# Nanobody design against Babesia proteasome assembly chaperone 4

Target, proteasome assembly chaperone 4 from Babesia: MEVHKTSFTVYDKVINVLSVEFDKGVYIWVGDESQVCKDLHCGFPFKNIQGEEVVGSTLIGDLDTLSCDLSKTFAKRFNTAVFMSYNIDENDSTMLSLLQEALIKALVDMYPQYAKN

Starting nanobody, numbered sequentially along the chain: EVQLVESGGGLVQPGGSLRLSCAASGSSFSPIYMAWYRQAPGKGRELVAGINEGGDTKYADSVKGRFTISRDNAKNTLYLQMNSLRPEDTAVYYCAFLVEDRREGTYKAYWGQGTLVTVSS

Here is the predicted structure of the unmutated complex.
């Protein structure tokens, strides 16, 4: 079990990432200084008869959160199970979109062995 | 210092087309992400389309099939081809480049001043 930590800044907002790689998946926590854990969602890379390539499930918390979307995004990109908890308190949609792209880059750099798609 | 300049906005009738351009000047760099955002009167700024350094694209649902984002890495220029324009596409369009500073561990976004697109009969 490998534990990875990183942090980066987007504008003035410091983003902390904790990730744990296990046998057939990764856990990713993203947060700010408050270090809260609001929910937990997972995404699974999966083919079905309708061509869907990723399936999501809510383990803890509300449905249809950013954690759910991110878990599916990374599950598809990494082709592995992804357990995600995204806890950045940011309401501005422009900042959110840029922050998520920075997060994607940071996680792709953290797991280059997975980021083939 | 990176400076972004948008061009290509204007007045167009419904069903028409426009091509927006965003040229970067200043220093040599390779952004990790480039995107078009728009802000309609009385609304917040929203993502329209984005493209990463690997060429992967994403689009707002409202523009899928009508808009195409592309980039020219040699010229550090971002494009948005807008077809089948509708009155609800009326907005100020902003380009943004997201650039990584590995020395400081930061990502910084650079913005243009915006170009107005008006779709009206």
């Amino acid at each position: 079990m490998e534990v990875h930590k990183t942090s980066f800044t987007v504008y003035d907002k410091v983003i902390n990432v904790l990730s744990v790689e296990f046998d057939k998946g990764v856990y990713i926590w993203v947060g700010d200084e408050s270090q809260v854990c609001k929910d937990l969602h997972c995404g699974f890379p999966f083919k079905n008869i309708q061509g869907e390539e990723v399936v999501g499930s809510t383990l803890i918390g509300d449905l249809d959160t950013l954690s759910c979307d991110l878990s599916k995004t990374f599950a598809k990109r990494f082709n592995t199970a992804v357990f995600m908890s995204y806890n950045i308190d940011e309401n501005d949609s422009t900042m959110l979109s840029l922050l998520q792209e920075a997060l994607i880059k940071a996680l792709v750099d953290m797991y280059p062995q997975y980021a083939k798609n | 210092e990176v400076q972004l300049v948008e061009s290509g906005g204007g007045l167009v009738q419904p069903g028409g087309s426009l091509r927006l351009s965003c040229a970067a000047s200043g220093s040599s760099f390779s952004p990790i992400y480039m995107a078009w955002y728009r802000q309609a009167p009385g609304k917040g700024r929203e993502l329209v389309a984005g493209i990463n350094e690997g060429g992967d694209t994403k689009y707002a649902d409202s523009v899928k099939g009508r808009f195409t984002i592309s980039r020219d890495n040699a010229k550090n220029t971002l494009y948005l081809q807008m077809n089948s324009l509708r009155p609800e596409d009326t907005a100020v369009y902003y380009c943004a480049f997201l650039v990584e500073d590995r020395r400081e561990g930061t990502y910084k976004a650079y913005w243009g001043q915006g170009t107005l697109v008006t779709v009206s009969s």

All structures and binding outcomes here were predicted by computer, and none was measured.

## CDR3 and the target's helical face

In the first candidate, with L to D at position 98 and T to Y at position 106, predicted recognition of the target was far poorer. In the starting design, these CDR3 residues rested against target E101 and A102, and target T9, respectively. The candidate could not be placed reliably, perhaps because aspartate brought a negative charge up to E101. The starting design remained the reference.

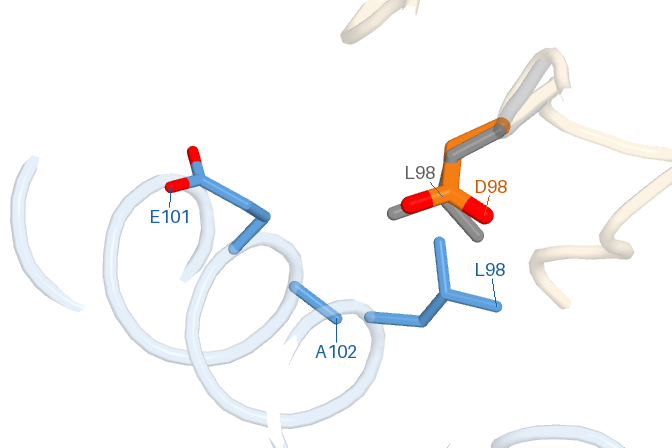
L to D at position 98, overlaid on the reference pose near target L98, E101 and A102, with the old side chain gray, the new one orange and target residues blue. Each close-up shows one of several predicted models, with close polar atoms joined by dashes; the text counts only contacts that most of the models share.

The model suggested that D to E at position 56, L to F at position 98 and E to T at position 100 left affinity far lower than before. Binder D56 had formed a salt bridge with target R77, while binder E100 lay near the like-charged target D109. No dependable pose emerged, so any relief of that repulsion was apparently outweighed, possibly by the bulk of phenylalanine.

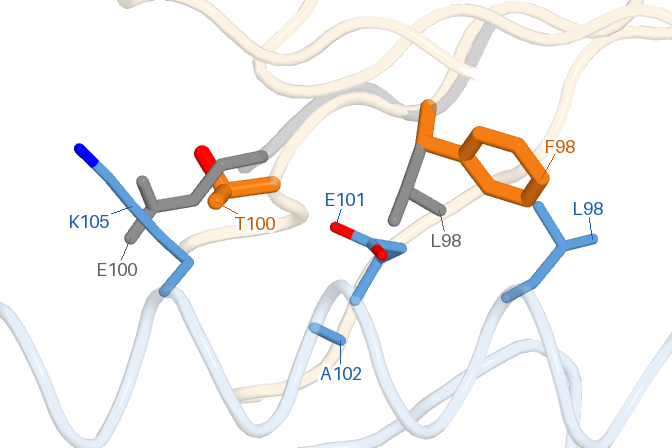
L to F at position 98 and E to T at position 100, overlaid on the reference pose near target L98, E101, A102 and K105.

For I to V at position 32 with R to L at position 102, the prediction was weakened binding. Valine kept isoleucine's contact with target K105. Leucine removed a positive charge near that lysine but found no lasting partner. Binder R45 also lost its backbone hydrogen bonds to target S93 and T94, a framework change that the local contacts did not explain.

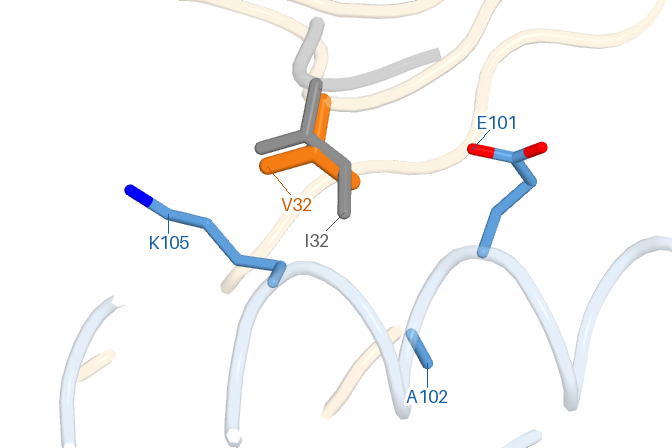
I to V at position 32, beside target E101, A102 and K105.

## The backbone pairing at target T9

Adding I to V at position 32 and G to L at position 105 was expected to make binding much weaker. Binder G105 had formed a backbone hydrogen bond with T9 in the target's strand, and this candidate found no settled position. Since V32 had allowed a pose in the previous candidate, leucine was the likelier cause.

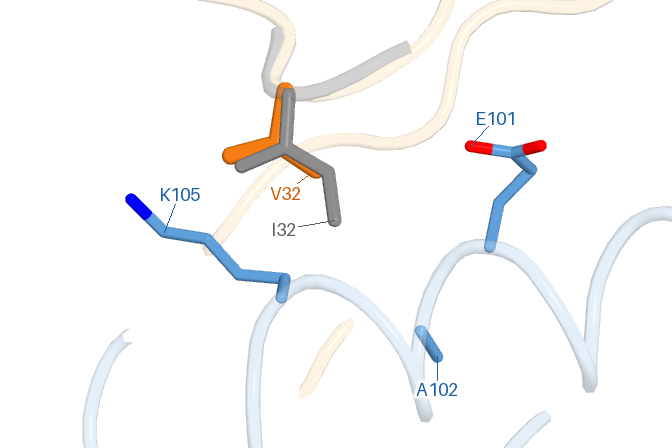
I to V at position 32, overlaid on the reference pose near target E101, A102 and K105.

With Y to W at position 33, N to L at position 52 and G to Y at position 105, modelled recognition was far poorer. Binder Y33 had lain against target L98 and E101, while binder N52 only grazed target R77. Larger residues facing both helix and strand may have crowded the interface, but there was no reliable structure to check.

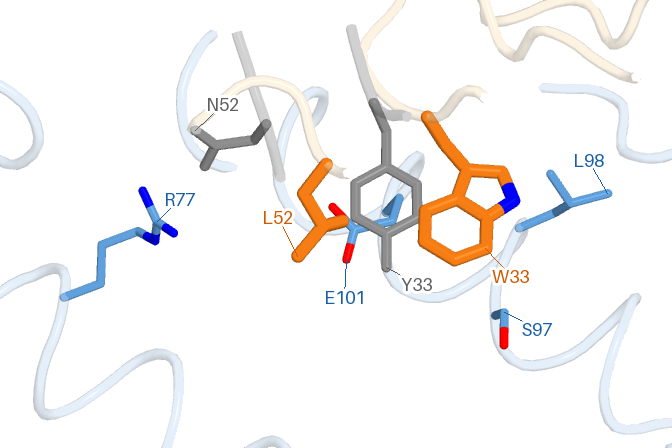
Y to W at position 33 and N to L at position 52, beside target R77, S97, L98 and E101.

The model put affinity far lower after E to Q at position 100, R to H at position 102 and Y to S at position 107 in CDR3. The ring of binder Y107 had bridged strand and helix, touching target F8, A102 and K105. Serine probably could not fill that space, although the charges removed at positions 100 and 102 may also have contributed to the loss of a clear pose.

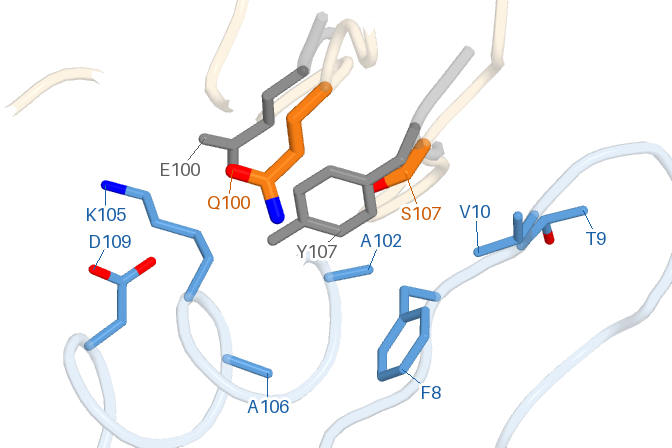
Y to S at position 107 and E to Q at position 100, beside target F8, A102, K105 and D109.

For G to K at position 105 with Y to F at position 107, the prediction was improved binding. The new binder lysine kept the backbone bond to target T9 and added packing against target F8. Binder F107 retained tyrosine's contacts, reached target V10 and gained a backbone hydrogen bond to target Y11, while binder E100 settled against target K105. A longer, better-packed strand pairing plausibly explained the gain, though neither mutation was tested alone. This candidate became the reference.

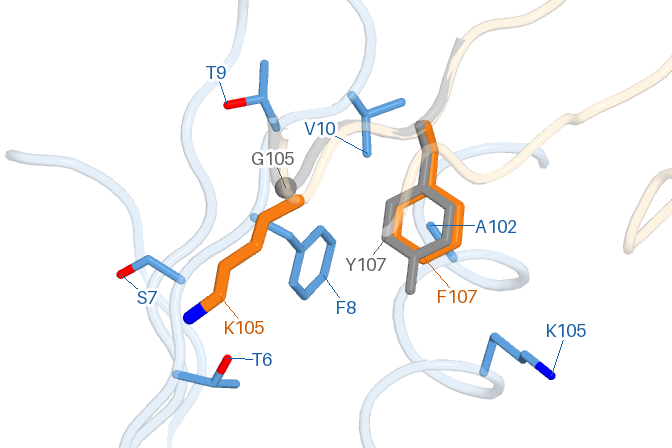
Y to F at position 107 and G to K at position 105, beside target F8, T9, V10, A102 and K105.

## CDR1 and CDR2 around target E101 and K105

Introducing I to Y at position 32, Y to W at position 33 and K to H at position 58 was expected to weaken binding. Binder Y32 reached target E101 as well as K105, but W33 no longer touched target L98. Target E101 lost both its salt bridge to binder K58 and its packing with binder L98. The larger rings apparently did not repay those losses.

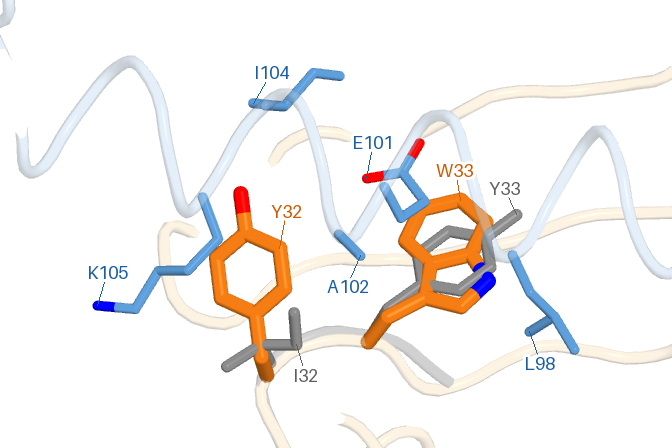
I to Y at position 32 and Y to W at position 33, beside target L98, E101 and K105.

In the candidate with Y to R at position 33, D to S at position 56 and F to M at position 107, predicted recognition was much poorer. No trustworthy pose remained. Binder D56 only brushed target R77 in the reference, so suspicion fell more on replacing the well-packed rings at positions 33 and 107 with flexible chains.

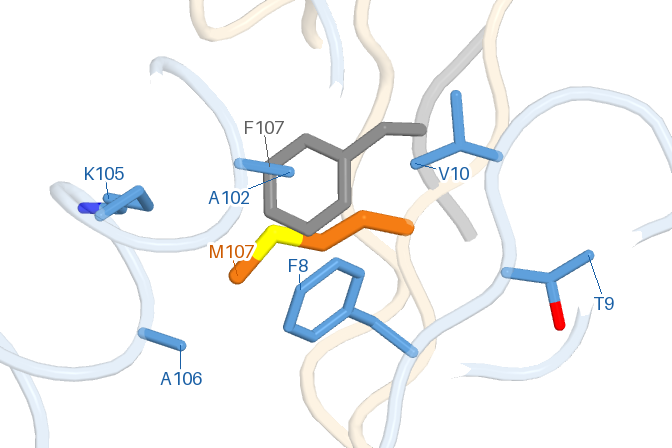
F to M at position 107, beside target F8, V10, A102 and K105.

The model suggested that I to H at position 32 and E to D at position 53 left affinity lower. Binder H32 stayed against target K105 and added a hydrogen bond to the backbone of target E101. However, target K105 lost its salt bridge with position 53 and its packing with binder E100. Aspartate, one carbon shorter than glutamate, probably could not reach it.

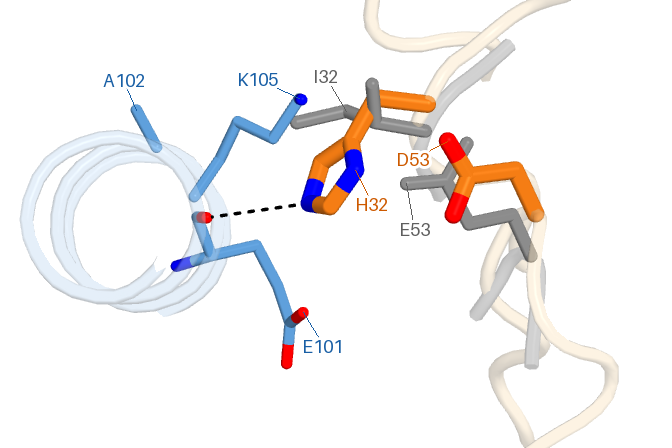
I to H at position 32 and E to D at position 53, beside target E101, A102 and K105.

For D to G at position 56, K to I at position 58 and F to Y at position 107, predicted binding fell below the reference. The restored tyrosine kept all of phenylalanine's contacts, so reaching target V10 and Y11 did not require removing the hydroxyl. The likelier cost was the broken salt bridge between binder K58 and target E101, though binder E100 also lost its packing against target K105.

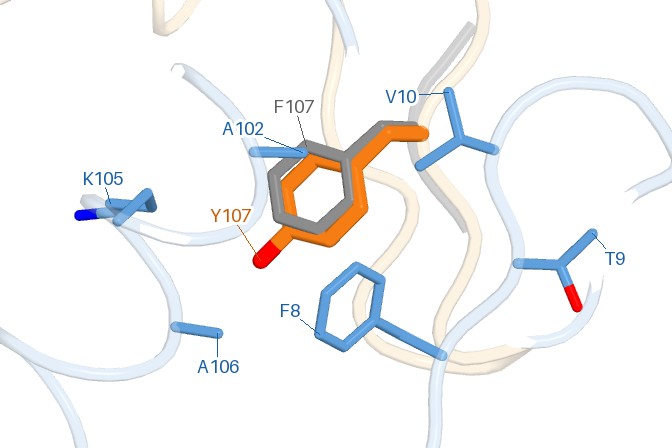
F to Y at position 107, beside target F8, V10, A102 and K105.

Adding Y to N at position 33 and K to A at position 105 was expected to make binding far weaker. The old side chains had covered target L98 and E101, and target F8, respectively. Their smaller replacements gave no convincing pose, perhaps because packing on helix and strand was reduced at once.

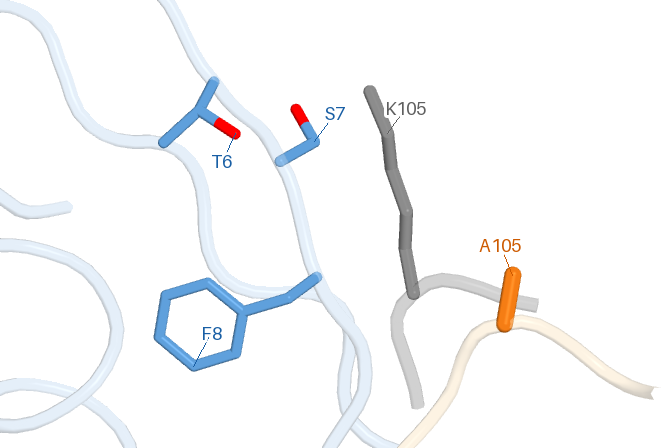
K to A at position 105, overlaid on the reference pose near target T6, S7 and F8.

## CDR3 between helix and strand

With L to V at position 98 and A to T at position 109, computed recognition was far poorer. In the reference, binder L98 touched target L98, E101 and A102, and binder A109 sat against target Y11. Both replacements branch close to the backbone, which may have suited these sites badly, but the complex was too uncertain to show it.

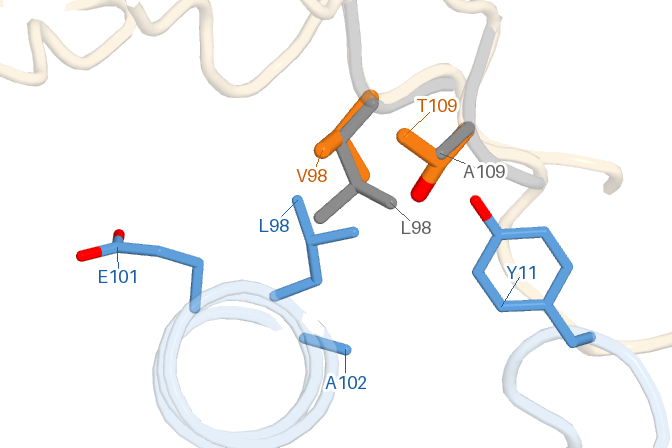
L to V at position 98 and A to T at position 109, overlaid on the reference pose near target Y11, L98, E101 and A102.

The model indicated that R to Y at position 102 and F to L at position 107 left affinity much lower. Binder R102 had formed a salt bridge with target D109 in the reference, whereas tyrosine made no stable contact. Binder L107 still touched target F8 and A102 and paired with T9, but lost V10, K105 and the backbone bond to Y11. Packing by binder E100 and binder K105 also disappeared, suggesting that the ring had helped seat the surrounding loop.

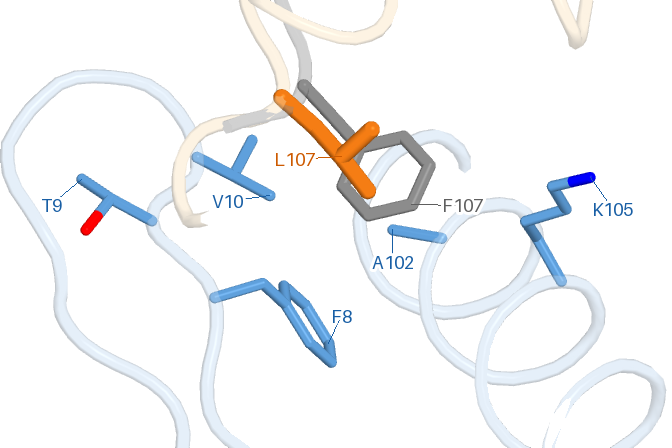
F to L at position 107, beside target F8, T9, V10, A102 and K105.

For K to N at position 58, L to K at position 98 and A to V at position 109, the prediction was greatly weakened binding. The mutations removed a salt-bridge partner of target E101, put a charge at a packing site and added bulk beside target Y11. Lysine at position 98 might have paired with E101 instead, but no credible pose supported that.

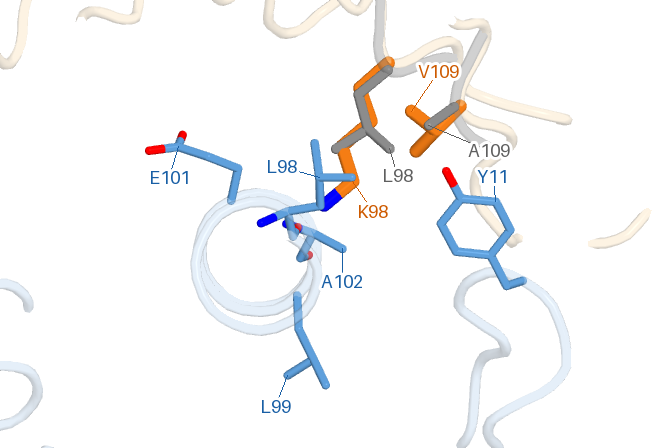
L to K at position 98 and A to V at position 109, overlaid on the reference pose near target Y11, L98, E101 and A102.

Introducing E to Y at position 100 and F to D at position 107 was expected to weaken binding sharply. Binder E100 had leaned on target K105, and binder F107 on the nonpolar target F8, V10 and A102. Burying aspartate there would probably be costly, which could explain why the candidate had no well-defined placement.

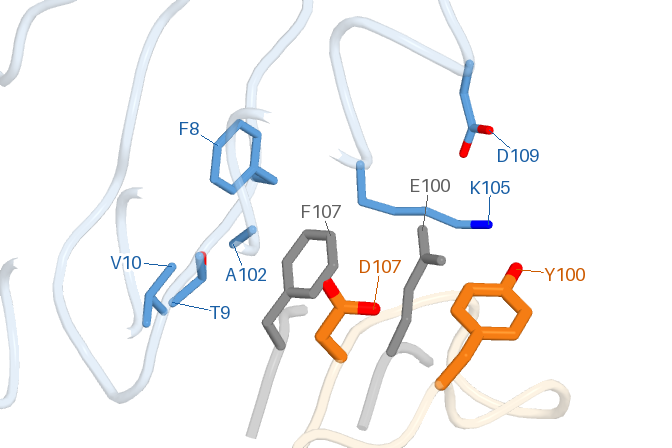
F to D at position 107 and E to Y at position 100, overlaid on the reference pose near target F8, V10, K105 and D109.

In the candidate with I to L at position 32, L to Y at position 98 and F to L at position 107, predicted recognition was far poorer. Its pose was unresolved. Leucine at position 107 had already been accompanied by lost strand contacts, and tyrosine may additionally have crowded target E101 and A102.

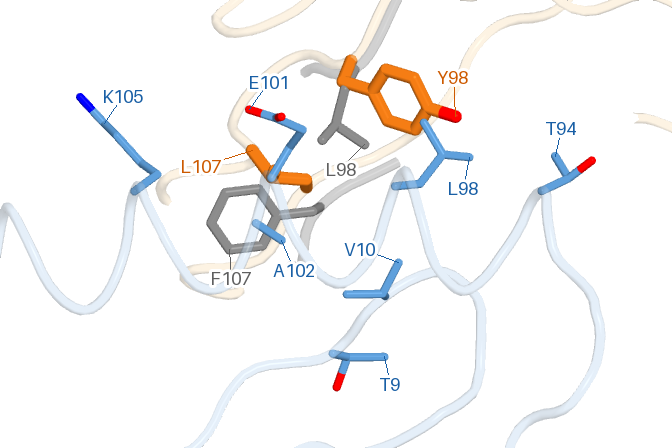
F to L at position 107 and L to Y at position 98, overlaid on the reference pose near target V10, L98, E101 and A102.

## Position 33 and the CDR3 strand

The model suggested that Y to P at position 33 and T to A at position 106 left affinity far lower. The changes removed the aromatic ring over target L98 and E101 and trimmed the side chain against target T9. Proline may also have distorted the CDR1 backbone, though no reliable complex was available to confirm this.

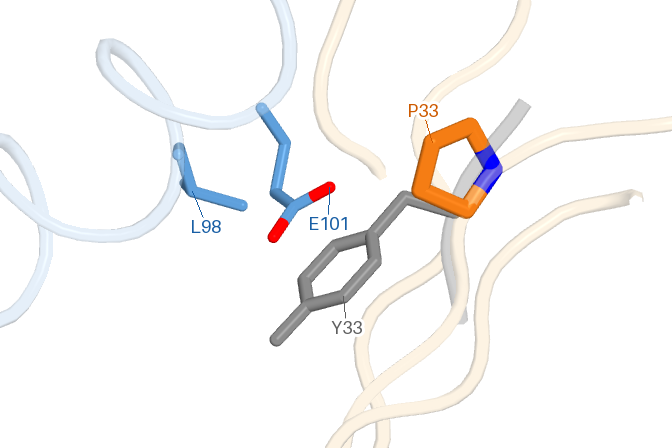
Y to P at position 33, overlaid on the reference pose near target L98 and E101.

For Y to H at position 33, T to S at position 106 and K to L at position 108, predicted binding improved on the reference. Binder H33 gave up target L98 but stayed against E101 and hydrogen-bonded to it. Binder L108 packed against target Y11, where lysine had made no lasting contact, and binder A109 reached target L98. Meanwhile, binder S106 only skimmed target T9, and binder L98 lost target A102. The new polar and hydrophobic contacts plausibly outweighed these losses, and all three mutations were kept.

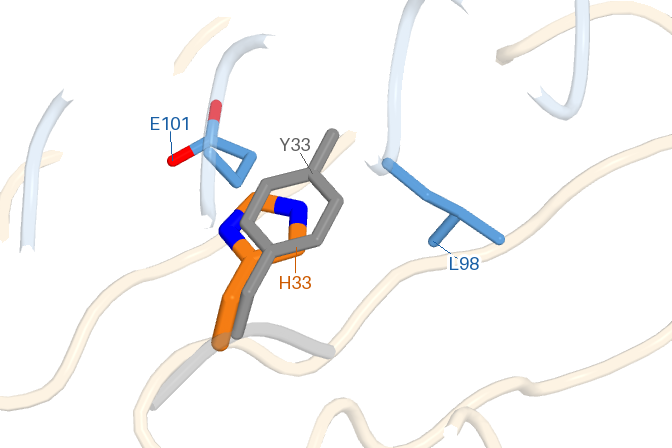
Y to H at position 33, beside target L98 and E101.

## The interface as a whole

Best design overall: EVQLVESGGGLVQPGGSLRLSCAASGSSFSPIHMAWYRQAPGKGRELVAGINEGGDTKYADSVKGRFTISRDNAKNTLYLQMNSLRPEDTAVYYCAFLVEDRREKSFLAYWGQGTLVTVSS

It carried H33, K105, S106, F107 and L108 and was predicted to bind better than the starting nanobody, with moderate confidence in the modelled interface.

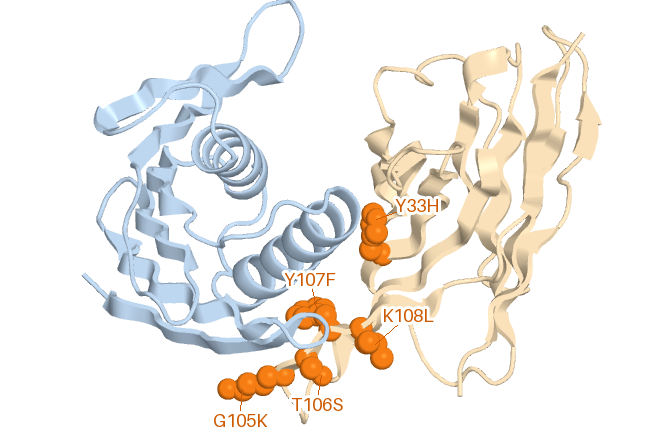
The final complex, with the target pale blue, the binder pale orange and side chains that differ from the start as orange spheres.

The predictions favored a CDR3 that paired its backbone with target T9 and Y11 and set an aromatic ring at position 107 among target F8, V10, A102 and K105. Around that ring, the preferred combination had lysine at position 105 against target F8, and leucine at 108 and a small alanine at 109 against target Y11. Binder framework residues Y37, R45 and W111, which together contacted target S93, T94, S97 and Y11, were never varied.

On the helical face, the predictions favored leucine at position 98, histidine at 33 and lysine at 58 around target E101. They also favored keeping isoleucine at 32 and glutamate at 100 against target K105, and arginine at 102 opposite target D109. They disfavored every candidate that replaced binder L98, removed the ring at position 107 or gave up the K58 salt bridge. Because mutations always came in groups, these preferences for individual positions remained inferences.